The target was a transcription regulator from Staphylococcus, or possibly one domain of it: MKNKVSNYRRYIGLTQNQMANNLKISVTAYRNKERGITPFKDSEKVFIKNKLIENGIKDITIDDIFFN

The starting binder was a nanobody, numbered sequentially rather than by an antibody scheme: QVQLVETGGGLVQPGGSLRLSCTASGFTFGNYIMNWVRQAPGKGLEWLSGIFAHTGIAYYADSVKGRFTISRDNAKNTLYLQMNSLQPDDTAVYFCAKQVVRVSGGIPTVIFDIWGQGTQVTVSS

In silico complex, binder last:
């Protein structure tokens, strides 16, 4: 199941490196998660949702990002 | 309160240049895509240009590409529009606008939720 993290990240203009730094993981580990090769942890999902909201993606939910 | 204030409009001759500024307050300016939009007399709104918050990548309507340059200074909470080679058709009120996306039922919609009051640009000999 492919997540929508890449689409929203590119829209708000954050790089994979910036996202990886925020999550305190390597950019390679981040890319694997964004591609759906490894899952995001629940804490990482919450962080990503909050980051999107802070950057103007209003009313977005974890389900909107990770499960559709 | 949340506010956008445009300055720098005025009267200029054809072929001239102007630089507009838009100062933001009441929100984290550096987190939002910002846009310039204009309205010519008796016409609807025309989107001109937008600029990404973090990358600073700019994009333009065909009508202004090559003549207008959008830029931002996040430290000063200020958006800019450099307008060169102005023609009478560029006469309009120029607005800056804050961009958000609202997601409903998984479907994103782009919204300009905060607008400035606008600044008048008149290109006339």
């Amino acid at each position: 199941m492919k997540n929508k993290v890449s689409n929203y990240r590119r829209y708000i203009g954050l790089t994979q490196n910036q996202m990886a730094n925020n999550l305190k993981i390597s950019v390679t580990a981040y890319r694997n998660k964004e591609r759906g090769i490894t899952p995001f942890k629940d804490s990482e999902k919450v962080f990503i949702k909050n980051k999107l909201i802070e950057n103007g993606i209003k009313d977005i939910t974890i389900d909107d990002i990770f499960f559709n | 309160q949340v506010q956008l204030v445009e300055t720098g409009g005025g009267l200029v001759q054809p072929g001239g240049s102007l630089r507009l500024s838009c100062t933001a307050s009441g929100f984290t300016f550096g987190n939002y895509i910002m846009n310039w939009v204009r309205q010519a007399p008796g016409k609807g709104l025309e989107w001109l240009s937008g600029i990404f918050a973090h990358t600073g990548i700019a994009y333009y309507a065909d009508s202004v590409k090559g003549r207008f340059t959008i830029s931002r200074d996040n430290a000063k909470n200020t958006l800019y529009l450099q307008m060169n080679s102005l023609q009478p058709d560029d006469t309009a009120v120029y607005f800056c606008a804050k961009q958000v996306v609202r997601v409903s039922g998984g479907i994103p919609t782009v919204i300009f939720d905060i607008w400035g009051q606008g600044t008048q640009v008149t290109v006339s000999s």

The site spanned target helices and loops around Tyr8–Leu14 and Glu54–Asp64. The binder's CDR3 paired backbone to backbone with target Gly56 and Lys58, CDR2 lay against target Gly13, Leu14 and Asn55, and CDR1 reached both stretches. All structures and outcomes here were computed predictions, and none was tested experimentally. Each step was compared with the baseline, the best design up to that point.

Step 1 introduced Gly106Leu/Asp113Glu in CDR3. Gly106 had grazed target Lys4, Tyr8 and Asp64, while Asp113 had formed a salt bridge with target Lys58. Following these substitutions, the binder was predicted to bind less tightly. Leu106 found no lasting partner and Glu113 scarcely reached the lysine, suggesting that charge alone did not preserve the bridge.

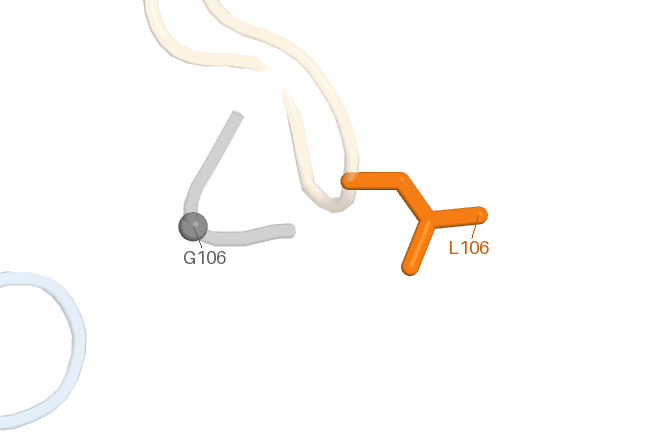
Gly106Leu, with the old binder laid onto the new pose; close-ups show old side chains in gray, new ones in orange and any target residues in blue. Here and below, any dashes link polar atoms that lie close in one sampled model; the text follows the consensus of the predictions, so the two can differ.

Step 2 made Ile33Tyr/Ser104Thr. In CDR1, Ile33 had rested against target Tyr11; Ser104 in CDR3 had no stable contact. Carrying this pair, the binder was expected to bind much like the baseline, which was retained. Tyr33 kept the packing and added a hydrogen bond to the backbone of target Tyr11, without evident benefit, while Thr104 remained unengaged.

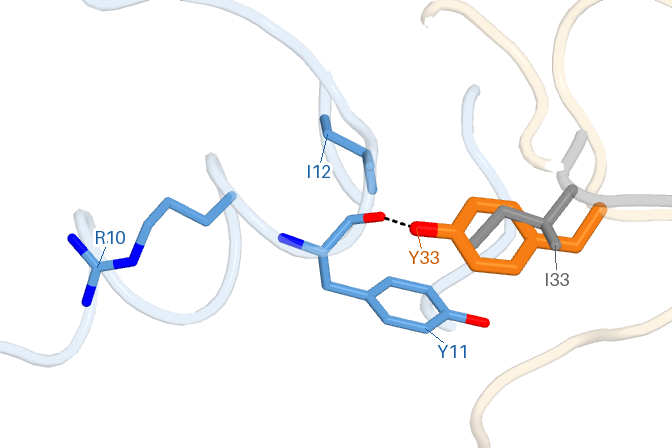
Ile33Tyr beside target Arg10, Tyr11 and Ile12.

Step 3 tried Ile33Tyr/Phe52Asn, replacing the same isoleucine and a CDR2 ring that had only brushed target Arg10, Tyr11 and Gly13. The prediction was an improvement, and this became the baseline. Asn52 hydrogen-bonded to the backbone of target Tyr11, a residue Tyr33 now hardly touched. Binder His54 gained packing against target Gly13, and binder Gly106 a hydrogen bond to target Asp64. Given step 2, the likelier cause was a small amide suiting exposed backbone, although Asn52 was never tested alone.

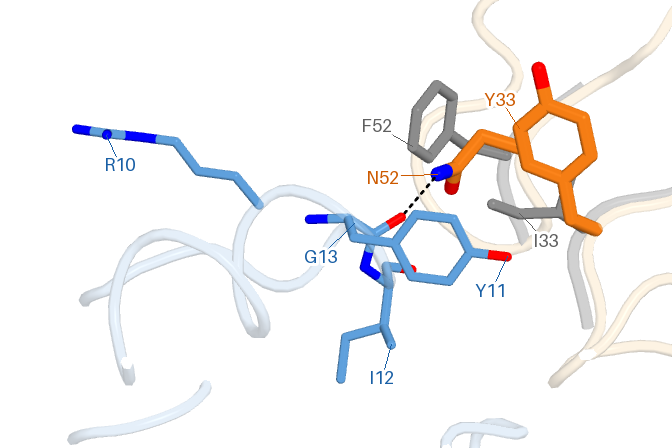
Ile33Tyr/Phe52Asn with target Arg10 through Gly13.

Step 4 made Asn31Ser/His54Thr/Arg102Tyr, one substitution in each CDR. Asn31 had bonded to the backbone of target Glu54, His54 had covered target Gly13 and Leu14 while bonding to target Asn55, and Arg102 had formed a salt bridge with target Asp59. By the model's reckoning, the variant was a far weaker binder. It could not be placed reliably, so contacts could not explain the loss.

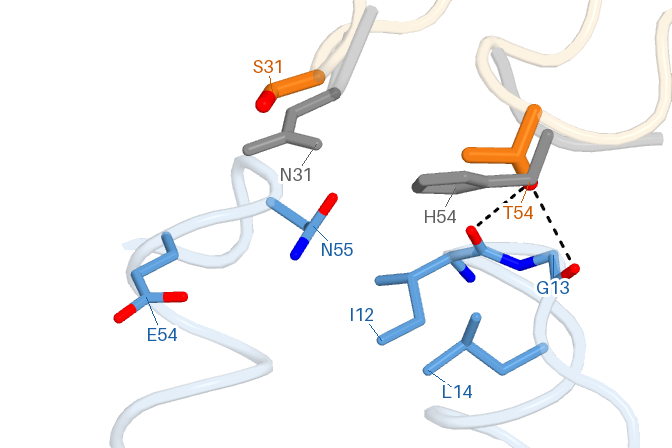
Asn31Ser/His54Thr with target Gly13, Leu14, Glu54 and Asn55.

Step 5 evaluated Tyr32Gln/Val100Asp, in CDR1 and CDR3. Both old residues had lain against target Gly56, and Val100 also against target Lys58. This binder was computed to bind much more weakly. Asp100 gained a salt bridge to that lysine, and Gln32 bonded to the backbone of target Glu54 as binder Asn31 lost its bond there. The polar contacts perhaps failed to repay the cost of shedding water.

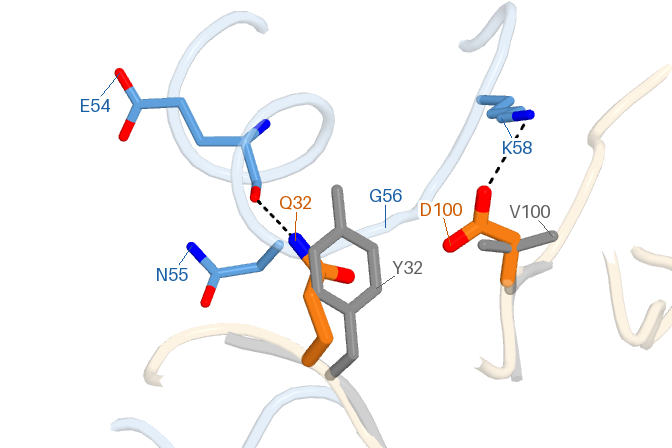
Tyr32Gln/Val100Asp with target Glu54, Gly56 and Lys58.

Step 6 introduced Asn31His/Val101Leu/Arg102Gln. The old residues had engaged, respectively, target Glu54 and Asn55, target Tyr11 and Ile57, and target Asp59. With these substitutions in place, predicted binding was about the same, and the baseline stood. His31 kept the bond to the target backbone, Leu101 additionally reached target Tyr8, and Gln102 hydrogen-bonded to target Asp59. Each apparently preserved enough of its predecessor's role.

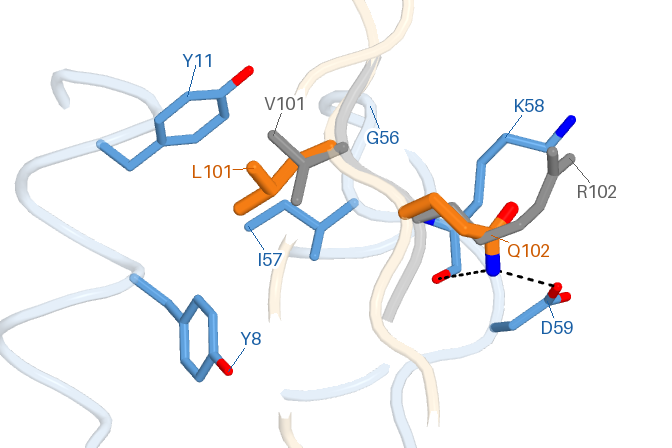
Val101Leu/Arg102Gln with target Tyr8, Tyr11, Ile57 and Asp59.

Step 7 made Asn52Tyr/Val103Met. Asn52 had held the backbone of target Tyr11, and Val103 in CDR3 had nestled against target Tyr8, Ile60 and Asp64. After this change, the binder was expected to bind far less tightly. Tyr52 made no lasting contact, although binder Tyr33 took up a bond to the same backbone. Met103 exchanged target Tyr8 for Ile57 and Asp59, and binder Gly106 lost its hydrogen bond. Either larger side chain may have fitted poorly.

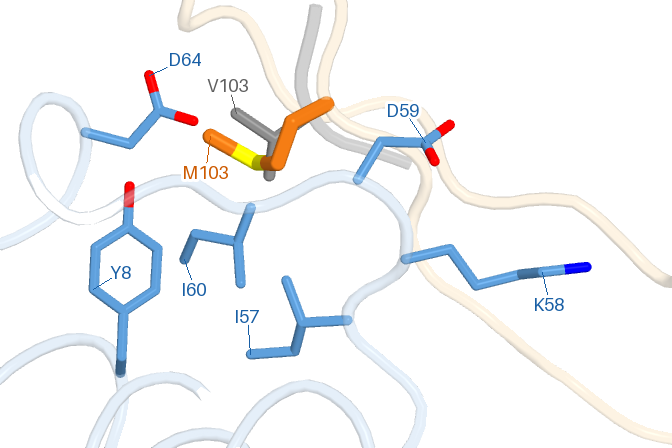
Val103Met among target Tyr8, Ile57, Asp59, Ile60 and Asp64.

Step 8 tried His54Asn/Val101Leu. His54 had spanned target Gly13, Leu14 and Asn55, and Val101 had touched target Tyr11 and Ile57. Carrying both substitutions, the binder was modelled as weaker than the baseline. Asn54 kept the packing but bonded to the backbone of target Ile12 instead of to target Asn55. Since Leu101 behaved as in step 6, losing the histidine was the likelier cause.

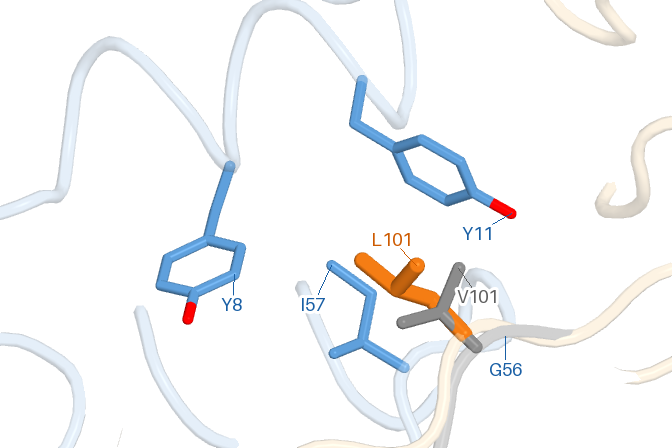
Val101Leu with target Tyr8, Tyr11, Gly56 and Ile57.

Step 9 placed Arg102Tyr/Val103Ile/Asp113Gln in CDR3. Arg102 had paired with target Asp59, Val103 had touched target Tyr8, Ile60 and Asp64, and Asp113 by now only skimmed target Lys58. The computed result was a regression. Tyr102 lay against that lysine with no salt bridge, Ile103 traded target Tyr8 for Ile57, and Gln113 was unengaged. Binder Val100 and Val101 also lost some packing, suggesting a less well seated loop.

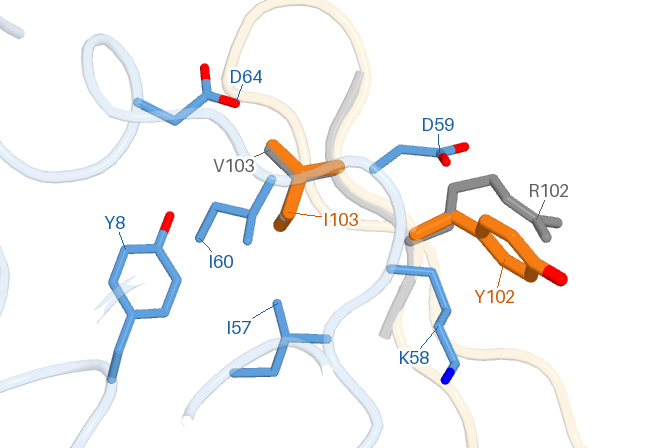
Arg102Tyr/Val103Ile with target Tyr8, Ile57 through Ile60, and Asp64.

Step 10 made His54Met/Gln99Tyr/Arg102Gln. The old residues had made polar contacts with target Asn55, Tyr11 and Asp59, respectively. The model judged this variant a much weaker binder, and gave no dependable arrangement of the complex. Because Gln102 had been tolerated in step 6, suspicion fell on the other two substitutions.

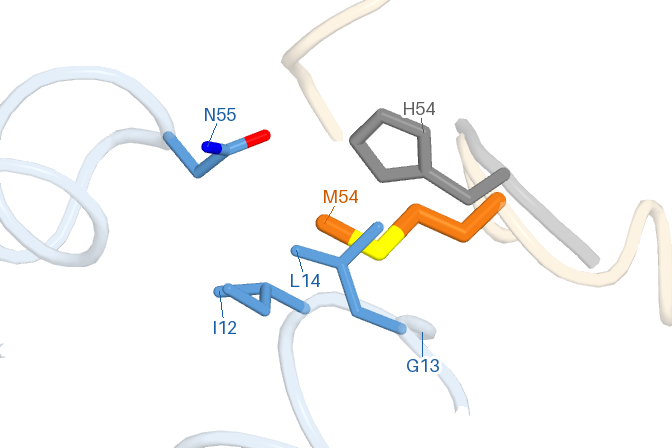
His54Met, laid onto the earlier design's pose, with target Ile12, Gly13, Leu14 and Asn55.

Step 11 evaluated Asn52Phe/His54Gly, at the CDR2 residues bonded to target Tyr11 and Asn55. This binder was predicted to bind far more weakly. Neither new residue held a contact, and a new bond from binder Tyr33 to the backbone of target Tyr11 apparently could not compensate.

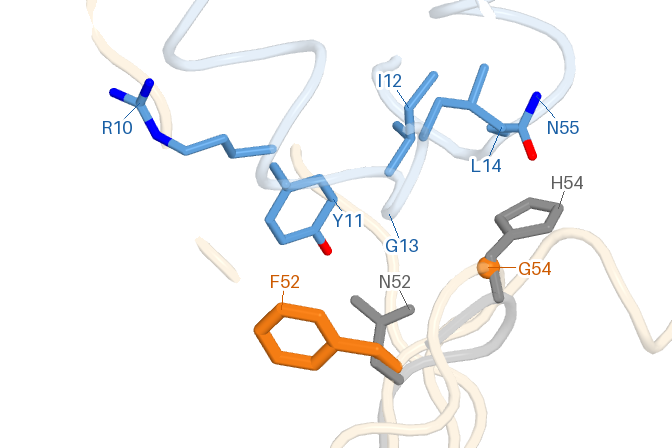
Asn52Phe/His54Gly with target Arg10 through Leu14 and Asn55.

Step 12 introduced Ala53Gly/His54Gly/Gln99Glu. Ala53 had no stable partner, His54 had spanned target Gly13, Leu14 and Asn55, and Gln99 in CDR3 had bonded to target Tyr11. With these in place, modelled binding was much weaker. Glu99 kept its bond and added packing, but Gly53 stayed unengaged and Gly54 merely grazed target Gly13. Besides removing the ring, adjacent glycines may have loosened CDR2.

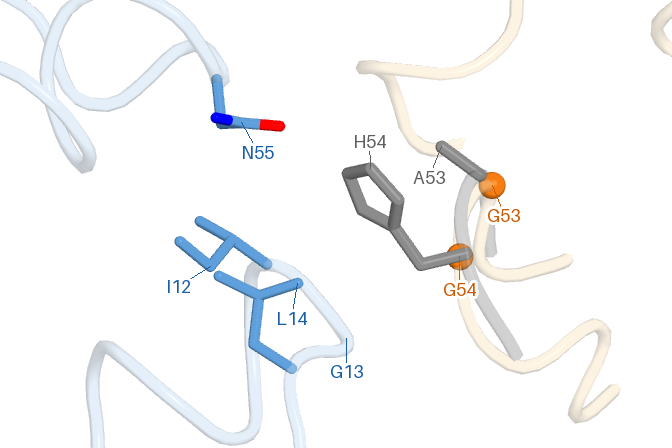
Ala53Gly/His54Gly with target Ile12, Gly13, Leu14 and Asn55.

Step 13 made Asn52Tyr/His54Tyr, again replacing partners of target Tyr11 and Asn55. Following this pair, the binder was predicted to bind far less tightly. Tyr54 retained the histidine's contacts, whereas Tyr52 made none that lasted, and binder Tyr33 again bonded to the target backbone. The loss of Asn52 plausibly contributed, although bulk at position 54 could not be excluded.

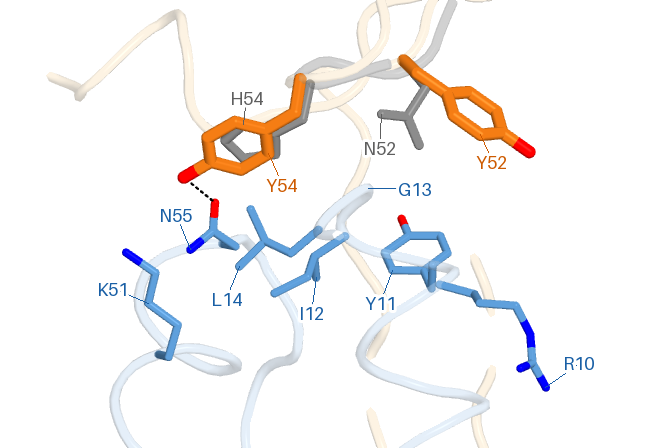
Asn52Tyr/His54Tyr with target Tyr11, Gly13, Leu14 and Asn55.

Step 14 tried His54Gly/Gln99Glu, altering the partners of target Asn55 and Tyr11 while keeping binder Ala53. Carrying these, the binder was expected to be weaker than the baseline. Glu99 still bonded to target Tyr11, while binder Asn52, Gly54 and Thr55 formed new bonds to the target backbone at Arg10, Ile12 and Gly13. These seemingly did not replace the histidine's contacts or the original Asn52 bond. The loss was milder than in step 12, implying that Gly53 had been harmful in that setting.

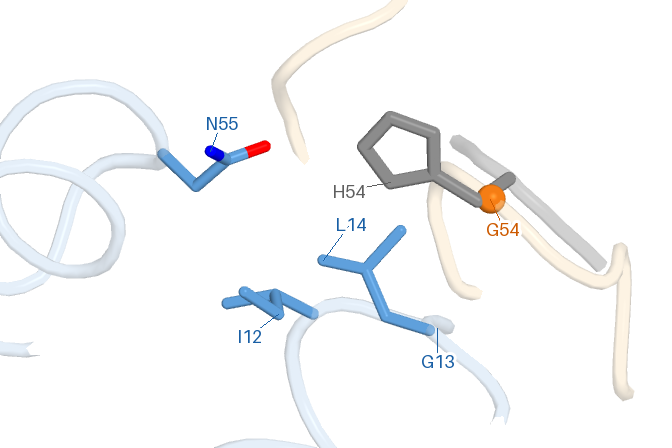
His54Gly with target Ile12, Gly13, Leu14 and Asn55.

Step 15 placed Asn31Gln/Tyr32Leu/Tyr33Val in CDR1, where the old residues had touched target Glu54 through Gly56 and, lightly, target Tyr11. The prediction was a large regression. No trustworthy pose emerged, so the responsible substitution could not be identified.

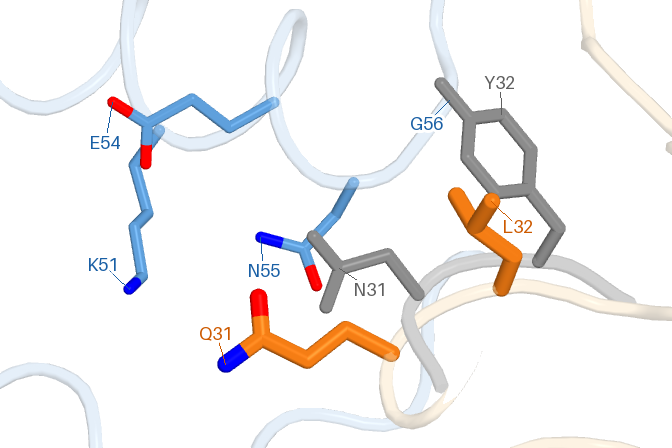
Asn31Gln/Tyr32Leu with target Lys51, Glu54, Asn55 and Gly56.

Step 16 made Ala53Gly/Thr109Arg/Val110Ile, in CDR2 and CDR3. None of the old residues had a persistent target contact in the baseline. By the model's reckoning, the variant was a stronger binder, and it was carried forward. The new residues were equally unengaged, while binder Val103 lost contact with target Tyr8 and binder Gly106 its bond to target Asp64. The contacts did not explain the gain.

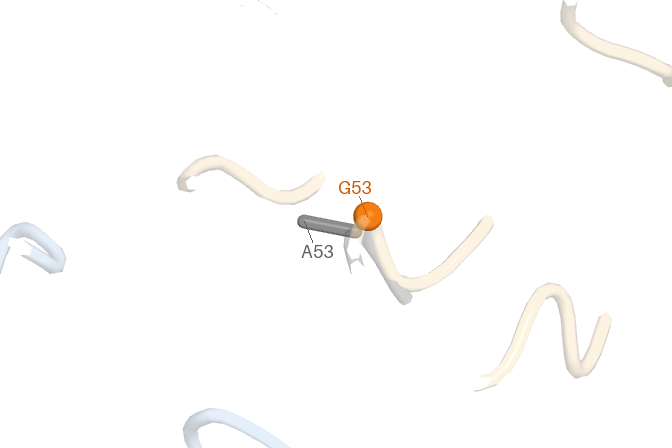
Ala53Gly in the binder.

The best design overall carried Ile33Tyr/Phe52Asn/Ala53Gly/Thr109Arg/Val110Ile and was predicted, with a confident interface, to bind far better than the start: QVQLVETGGGLVQPGGSLRLSCTASGFTFGNYYMNWVRQAPGKGLEWLSGINGHTGIAYYADSVKGRFTISRDNAKNTLYLQMNSLQPDDTAVYFCAKQVVRVSGGIPRIIFDIWGQGTQVTVSS

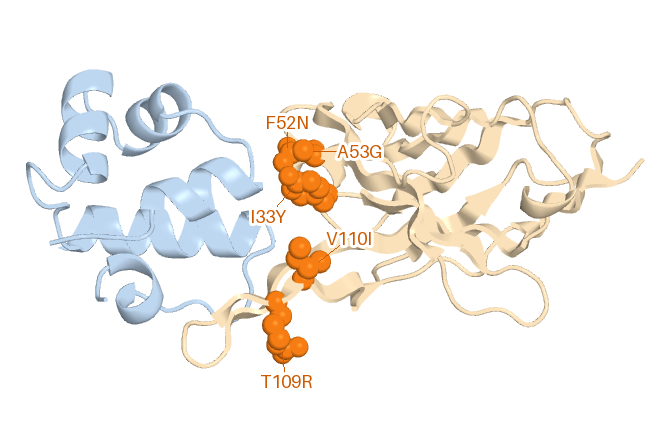
The whole final complex, with the target pale blue, the binder pale orange and side chains differing from the start as orange spheres.

The predictions favored a CDR3 paired with the target backbone at Gly56 and Lys58, with compact hydrophobic side chains at binder positions 100, 101 and 103; leucine appeared tolerable at 101. Around this core, binder Gln99 bonded to target Tyr11, Asp113 to target Lys58, and arginine or glutamine at 102 to target Asp59. In CDR2, the preference was for Asn52 against the backbone of target Tyr11 and for His54 linking target Gly13 and Leu14 to Asn55. CDR1 fared best with asparagine or histidine at 31 and tyrosine at 32. The changes to avoid, though seen only in combinations, were aromatic rings at binder position 52, every tested replacement of His54, polar replacements at 32 and 100, and larger side chains at 103.